Our target is a Rieske domain-containing protein from Cytophagales.

Target sequence: MEEIILFNNRVQLMEQVKERSIVTIAIGPKKYCLTRVGEDVFVFESKCPHFDHPMNDAKVSPLGKVTCTWHNYQFDLNHGKETENRCRSLKTRKAYWNPSGQLAVQL

Starting nanobody, numbered sequentially along the chain: QVQLQESGGGLVQAGGSLRLSCAASGNSVSSYNMGWYRQAPGKEREFVAAIYISGSTYYADSVKGRFTISRDNAKNTVYLQMNSLKPEDTAVYYCASSGGDYWGQGTQVTVSS

Computed backbone of the complex, before any changes:
Amino acid sequence: MEEIILFNNRVQLMEQVKERSIVTIAIGPKKYCLTRVGEDVFVFESKCPHFDHPMNDAKVSPLGKVTCTWHNYQFDLNHGKETENRCRSLKTRKAYWNPSGQLAVQL
Amino acid sequence: QVQLQESGGGLVQAGGSLRLSCAASGNSVSSYNMGWYRQAPGKEREFVAAIYISGSTYYADSVKGRFTISRDNAKNTVYLQMNSLKPEDTAVYYCASSGGDYWGQGTQVTVSS
Repeated sequence: MEEIILFNNRVQLMEQVKERSIVTIAIGPKKYCLTRVGEDVFVFESKCPHFDHPMNDAKVSPLGKVTCTWHNYQFDLNHGKETENRCRSLKTRKAYWNPSGQLAVQL
Repeated sequence: QVQLQESGGGLVQAGGSLRLSCAASGNSVSSYNMGWYRQAPGKEREFVAAIYISGSTYYADSVKGRFTISRDNAKNTVYLQMNSLKPEDTAVYYCASSGGDYWGQGTQVTVSS
């Protein structure tokens, strides 16, 4: 895994990512989804574990559940588990503030 | 099997206070984001407050400054302290967890003017 710098500071994060909105990011050849829930920032795989439906239009709840819009499968962003254990977990990482004050994630 | 049981609702005058409790079983309240929603008659269920795994909290604008969410990990319980209650706070209050698609029966809060 490698530390990826997402944003340089909190102001940049708040400007570019609204509460519970989803932003697509590219890290090399791979695409990820990013969302913010309160003070937590999550980076997760861009396709639903159920049938690979794009997650960029998913819905994020105030408690940090992300819902795929196709079959309404729900995943807990902290653990990635689907709420009824009907499919594999969503691959998700929680971002952190590094010692330099930057928001980073291990990918 | 995870279960959430709300309690502490009742009838109270405007300006009064209530404390709601959500007892959880099957899951630790410290392992998931926990929160409260409410539903008034004829309205959709709306978010009220959350307490995240980190301990940070988040509130709907309509309750910010008046309500406080907290948890007691030893009792596996989440609380909602409601102060300066208004008639528009009248609703059935539900506890929720990020770890599942389950709700308790709810507890009725009625605020009289």

Nothing here has been tested at the bench: the structures and all effects on binding are a model's predictions.

## Mutant 1

We begin with Y32F/S97D, and predicted affinity decreases sharply. In the binder's CDR1, Tyr32 rests against the target's Asp76 and His79; phenylalanine, lacking the hydroxyl, keeps only His79. In CDR3, Asp97 grazes the target's Leu63 and Lys65, just as serine did. The binder's Tyr52 also leaves target Gly38. Lost packing may contribute, as may a poorly paired new charge.

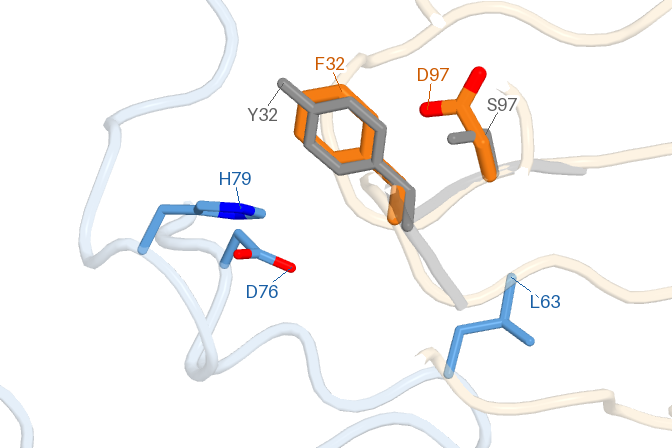
Y32F/S97D near target Leu63, Asp76 and His79, with old side chains gray, new ones orange and target residues blue. In every panel, a dashed line is a polar contact in that particular model; the text follows the consensus of the predictions, so the two can differ.

## Mutant 2

For S54T/S56T, in CDR2, the predicted effect is strongly negative. Ser54 has no stable contact and Ser56 only brushes the target's Glu39; neither threonine settles against the target. The binder shifts, however, and its Tyr52 and Asp101 lose target Gly38 and Gln74, respectively. Perhaps the branched side chains disturb the loop, but the local contacts explain little.

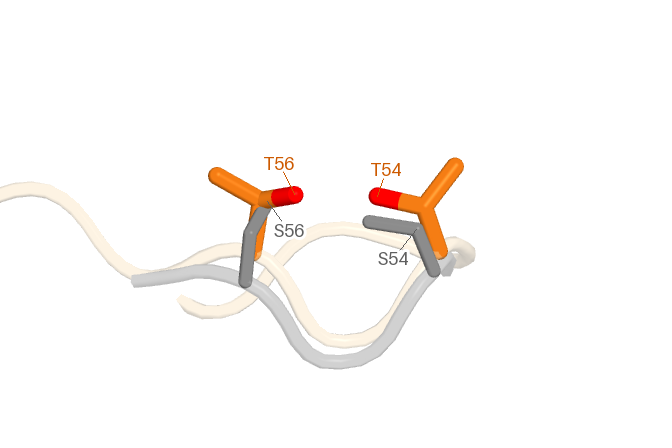
S54T/S56T with the old binder laid onto the new pose, and no target residue near enough to draw.

## Mutant 3

Y32L/S98G decreases predicted affinity steeply. Besides the ring at 32, it removes the CDR3 side chain of Ser98, which touches the target's Leu63 and hydrogen-bonds to its Asp76. The mutant has no reliable placement, so we can only infer that weakening both contacts with Asp76 is costly.

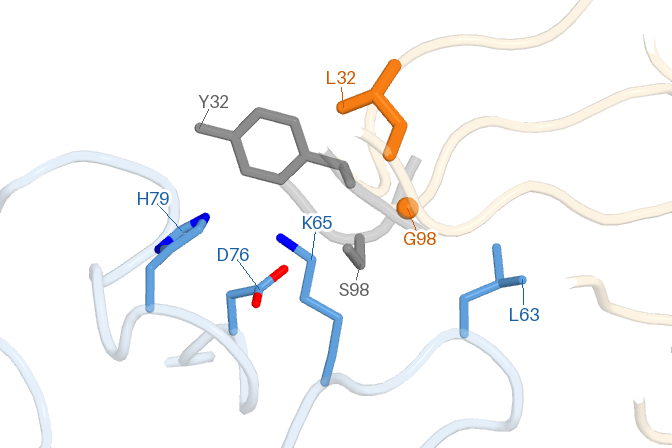
Y32L/S98G beside target Leu63, Lys65, Asp76 and His79.

## Mutant 4

With Y32Q/A50G, the predicted effect is large and negative. Gln32 merely skims the target's Asp76 and gives up His79, suggesting that a flexible amide is a poor stand-in for a ring. In CDR2, Gly50 loses alanine's faint touch on target Pro62. The binder's Phe47 and Tyr52 gain target Leu63, but the links to Gly38 and Gln74 disappear.

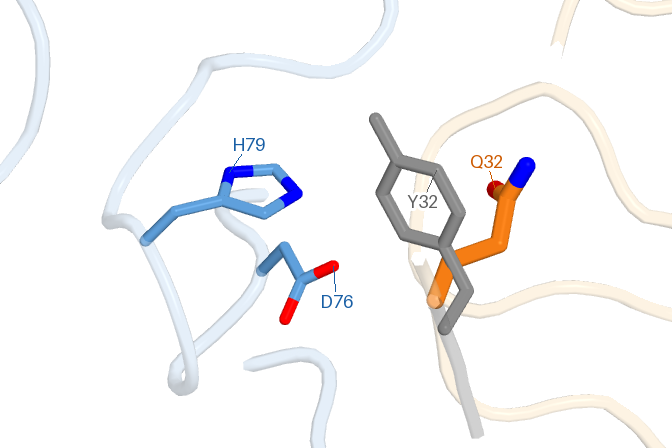
Y32Q beside target Asp76 and His79.

## Mutant 5

Next is S31R/G35R/G99P, where predicted affinity decreases greatly. Ser31 hydrogen-bonds through its backbone to the target's His79, while Gly35 and Gly99 lie lightly against its Leu63 and Thr83, respectively. The new complex is too uncertain to read. Arginine may crowd the space at 35, or proline may constrain CDR3.

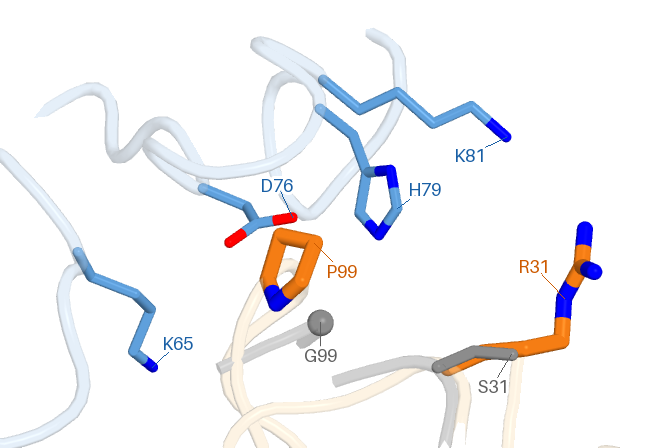
S31R and G99P overlaid on the parent's pose, near target Lys65, Asp76, His79 and Lys81.

## Mutant 6

The predicted effect of I53H/G100E is negative. In CDR2, His53 lies against the target's Asn78, as isoleucine did. In CDR3, Glu100 keeps the backbone hydrogen bond to target Lys65 and adds a salt bridge to Lys81. The binder's Tyr32 and Asn33 also gain target Lys81 and Asn78, respectively. Notice that added contacts need not help; these leave the decrease unexplained.

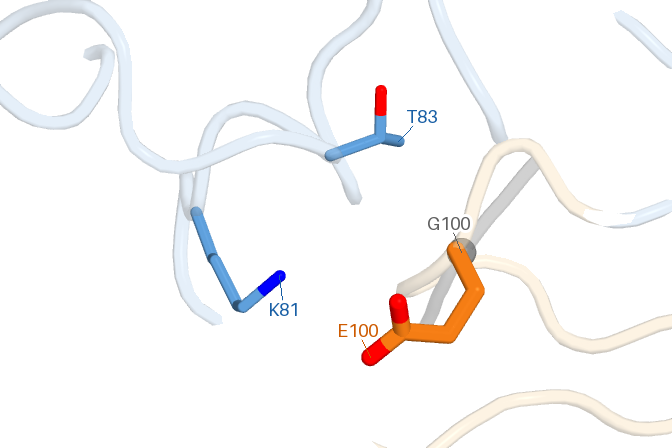
G100E beside target Lys81 and Thr83.

## Mutant 7

With Y32W/Y58G, predicted affinity increases. Trp32 keeps the target's Asp76 and His79 and extends to Lys81, whose long aliphatic stem suits a broad ring. In CDR2, Gly58 gives up tyrosine's packing against target Glu19. Tryptophan is thus the likelier source of the gain, though it isn't tested alone. This mutant becomes the parent sequence.

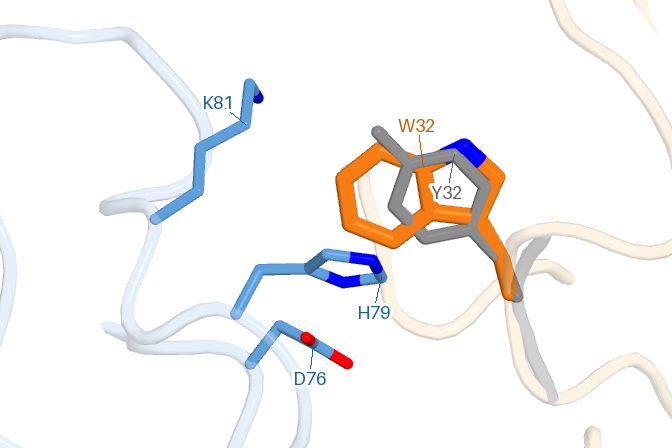
Y32W beside target Asp76, His79 and Lys81.

## Mutant 8

A50Y/I53F/G99A has a strongly negative predicted effect. In the parent sequence, Ala50 sits at the edge of the target's Pro62 and Leu63, Ile53 leans on its Asn78, and the Gly99 backbone bonds to its Lys81. All three side chains grow, and no dependable pose emerges. Crowding is plausible, especially at 50.

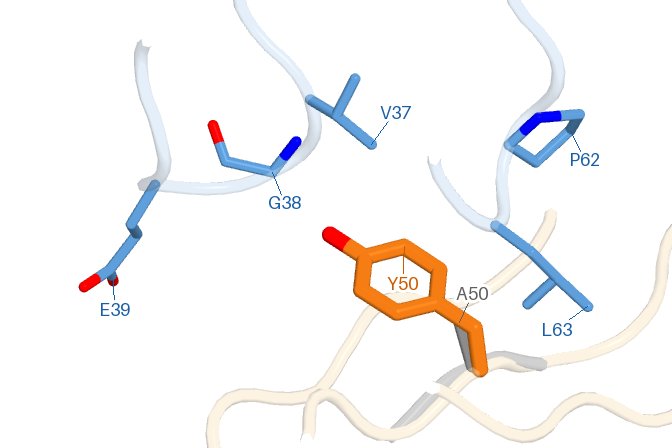
A50Y overlaid on the parent's pose, near target Val37, Gly38, Glu39, Pro62 and Leu63.

## Mutant 9

Predicted affinity decreases substantially with S98W/D101S. Ser98 loses the hydroxyl that bonds to the target's Asp76. Asp101, also in CDR3, had bonded to target Gln74 while sitting near the like-charged Glu84. We cannot place the mutant reliably, but any relief of that repulsion may be outweighed by tryptophan's bulk.

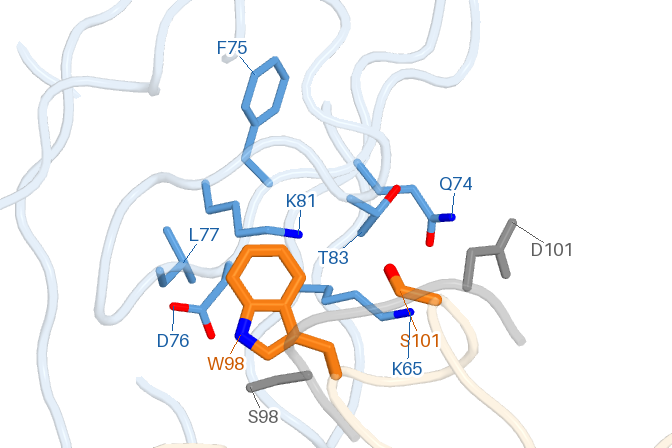
S98W/D101S overlaid on the parent's pose, near target Lys65, Gln74, Asp76, Lys81 and Thr83.

## Mutant 10

For N33E/S98R, the predicted effect is severely negative. Asn33, in CDR1, rests on the target's Leu63 and hydrogen-bonds to its backbone, and Ser98 touches the same leucine. The mutant's orientation is unresolved. Arginine could in principle pair with target Asp76, but long, charged side chains probably fit badly around this hydrophobic residue.

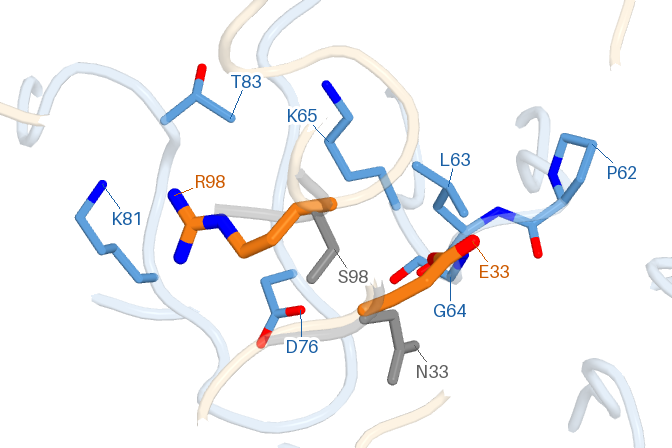
N33E/S98R overlaid on the parent's pose, near target Pro62, Leu63, Lys65 and Asp76.

## Mutant 11

Now take N33T/Y52F/G58Y: the predicted effect is positive. Thr33 still packs against the target's Leu63 but trades the backbone hydrogen bond for one to Asn78. In CDR2, Tyr52 had touched target Val37 and Gly38 and bonded to the Pro62 backbone. Phe52, without the hydroxyl, lies against Val37, Asp40 and Phe42, a partly hydrophobic patch that should suit it.

The restored Tyr58 bonds to target Glu19 and covers Glu19, Val37, Gly38 and Pro62. The binder's Ser54 and Ser56 now both hydrogen-bond to target Asp40, and its Ser98 trades packing on Leu63 for Lys65. We cannot divide the credit, and all three substitutions enter the parent sequence.

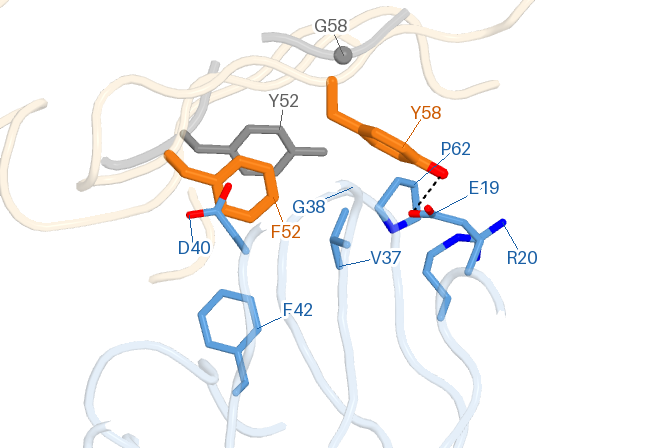
Y52F and G58Y among target Glu19, Val37, Gly38, Asp40, Phe42 and Pro62.

## Mutant 12

I53D/S98D brings a large decrease in predicted affinity. Ile53 packs against the target's Asn78, and Ser98 by now bonds to both Asp76 and Asn78. With no trustworthy pose, we have only the chemistry: Asp53 gives up nonpolar surface, and Asp98 would put a negative charge beside the target's own.

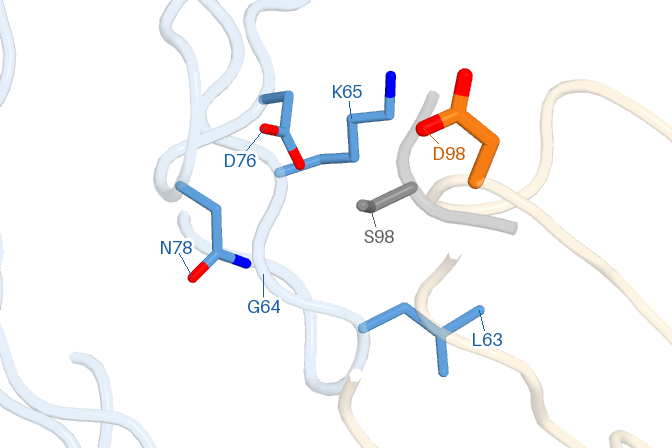
S98D near target Leu63, Gly64, Lys65, Asp76 and Asn78.

## Mutant 13

The predicted effect of G35D/Y58W/S97T is strongly negative. Gly35 and Ser97 only graze the target's Leu63, with Ser97 also near its Lys65, so there may be little spare room. Trp58 lacks the hydroxyl that tyrosine offers target Glu19. Either could matter, since the model cannot settle on a complex.

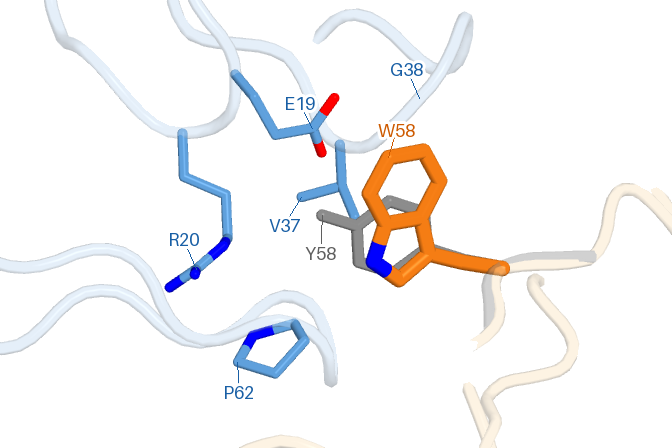
Y58W overlaid on the parent's pose, near target Glu19, Arg20, Val37, Gly38 and Pro62.

## Mutant 14

With T33S/Y58V/S98Q, predicted affinity decreases sharply. Ser33 lacks threonine's methyl group beside the target's Leu63, Val58 lacks the ring spanning its Glu19 and Pro62, and Gln98 may be too long for serine's bonds to Asp76 and Asn78. The pose is uncertain, so these remain candidate explanations.

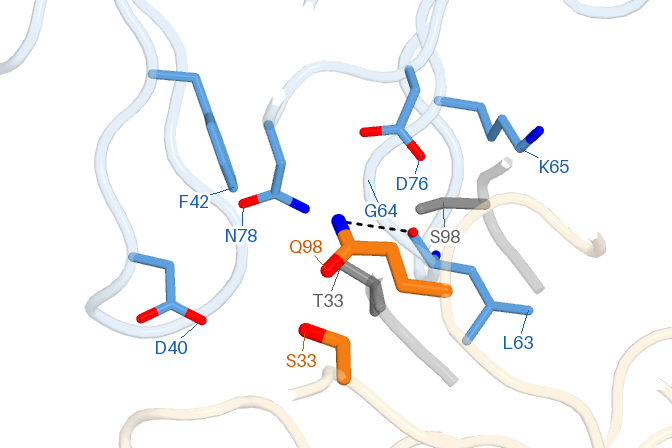
T33S and S98Q near target Asp40, Phe42, Leu63, Lys65, Asp76 and Asn78.

## Mutant 15

F52V/Y58Q has a large negative predicted effect. It removes both CDR2 rings that meet the target's Val37, and no credible pose remains. Recall that an earlier parent sequence managed with glycine at 58 while keeping a ring at 52. Losing both rings may leave too little packing.

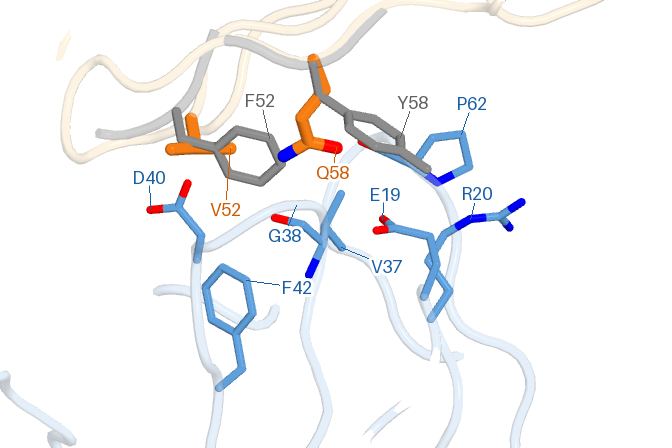
F52V/Y58Q overlaid on the parent's pose, near target Glu19, Val37, Asp40, Phe42 and Pro62.

## Mutant 16

For G35S/S97E/D101V, predicted affinity decreases heavily. All three binder positions are in only faint contact: Gly35 with target Leu63, Ser97 with Leu63 and Lys65, and Asp101 with Lys65 and Thr83. The mutant can't be placed with confidence. Added bulk near the leucine, or valine on a polar surface, could be responsible.

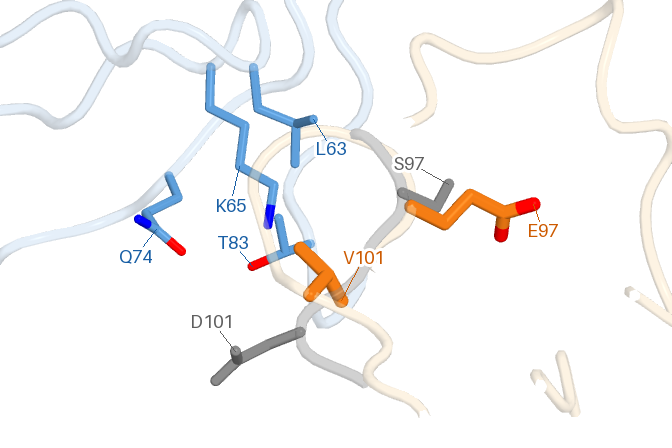
S97E and D101V overlaid on the parent's pose, near target Leu63, Lys65, Gln74 and Thr83.

## Mutant 17

With I53P/S56N/S98A, the predicted effect is negative. Pro53 stays against the target's Asn78, and Asn56 keeps the bond to its Asp40 while adding packing there. The binder's Phe52 gains target Leu63. Ala98 fits against Leu63 and Lys65 but cannot hydrogen-bond to Asp76 and Asn78 as serine did, which is the most evident possible cost.

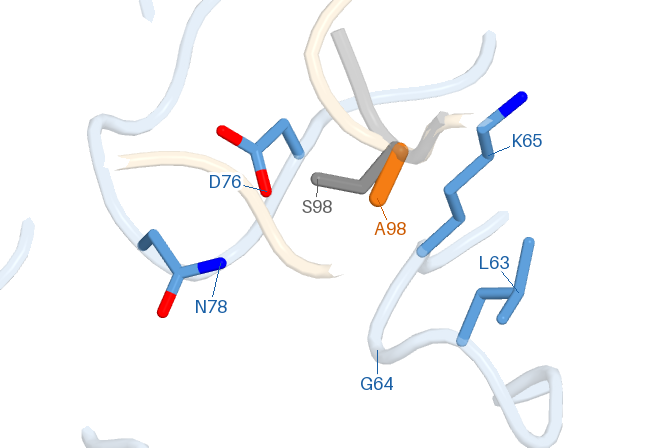
S98A near target Leu63, Gly64, Lys65, Asp76 and Asn78.

## Mutant 18

G100N/D101N increases predicted affinity. Asn100 preserves glycine's backbone bond to the target's Lys65. Where Asp101 only brushed target Lys65 and Thr83, Asn101 hydrogen-bonds to both and to Glu84, although the binder's Ser98 stops packing against Lys65. A neutral amide can donate a hydrogen bond to a glutamate that aspartate would repel, which may explain the gain. Both substitutions are kept.

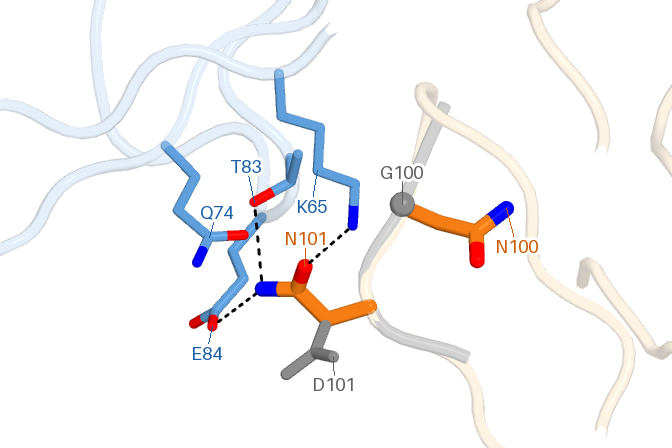
G100N/D101N beside target Lys65, Gln74, Thr83 and Glu84.

## What the predictions favor

Mutant 18 is the best design overall. It differs from the start by Y32W/N33T/Y52F/G100N/D101N, with a confidently modelled interface and a large increase in predicted affinity.

Final sequence: QVQLQESGGGLVQAGGSLRLSCAASGNSVSSWTMGWYRQAPGKEREFVAAIFISGSTYYADSVKGRFTISRDNAKNTVYLQMNSLKPEDTAVYYCASSGNNYWGQGTQVTVSS

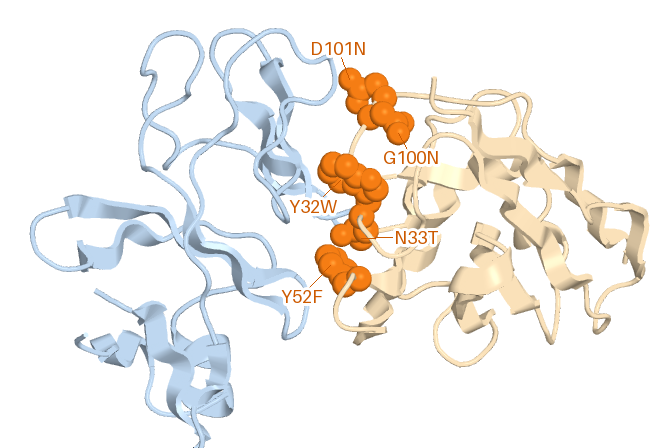
The final complex, with the target pale blue, the binder pale orange and side chains that differ from the start as orange spheres.

So what does this target want? The predictions favor aromatic side chains on two patches: the binder's Trp32 over target Asp76, His79 and Lys81, and its Phe52 and Tyr58 around Val37, reaching Phe42 and Glu19, respectively. The binder's framework residues Tyr37 and Phe47 cover target Leu63 and Pro62, and its Ile53 rests on Asn78.

Elsewhere they favor compact, neutral hydrogen bonders: Thr33 for target Asn78, Ser54 and Ser56 for Asp40, Ser98 for Asp76 and Asn78, and Asn101 for Lys65, Thr83 and Glu84. The backbone at binder positions 31, 99 and 100 bonds to target His79, Lys81 and Lys65, respectively.

They disfavor shrinking the ring at binder position 32, removing both CDR2 rings, replacing Ser98, or adding bulk at 35, 50, 97 or 99. Every mutant that introduces a charged side chain also fares worse. Because the substitutions all come in groups, these are patterns across mutants, and no single residue's contribution is established.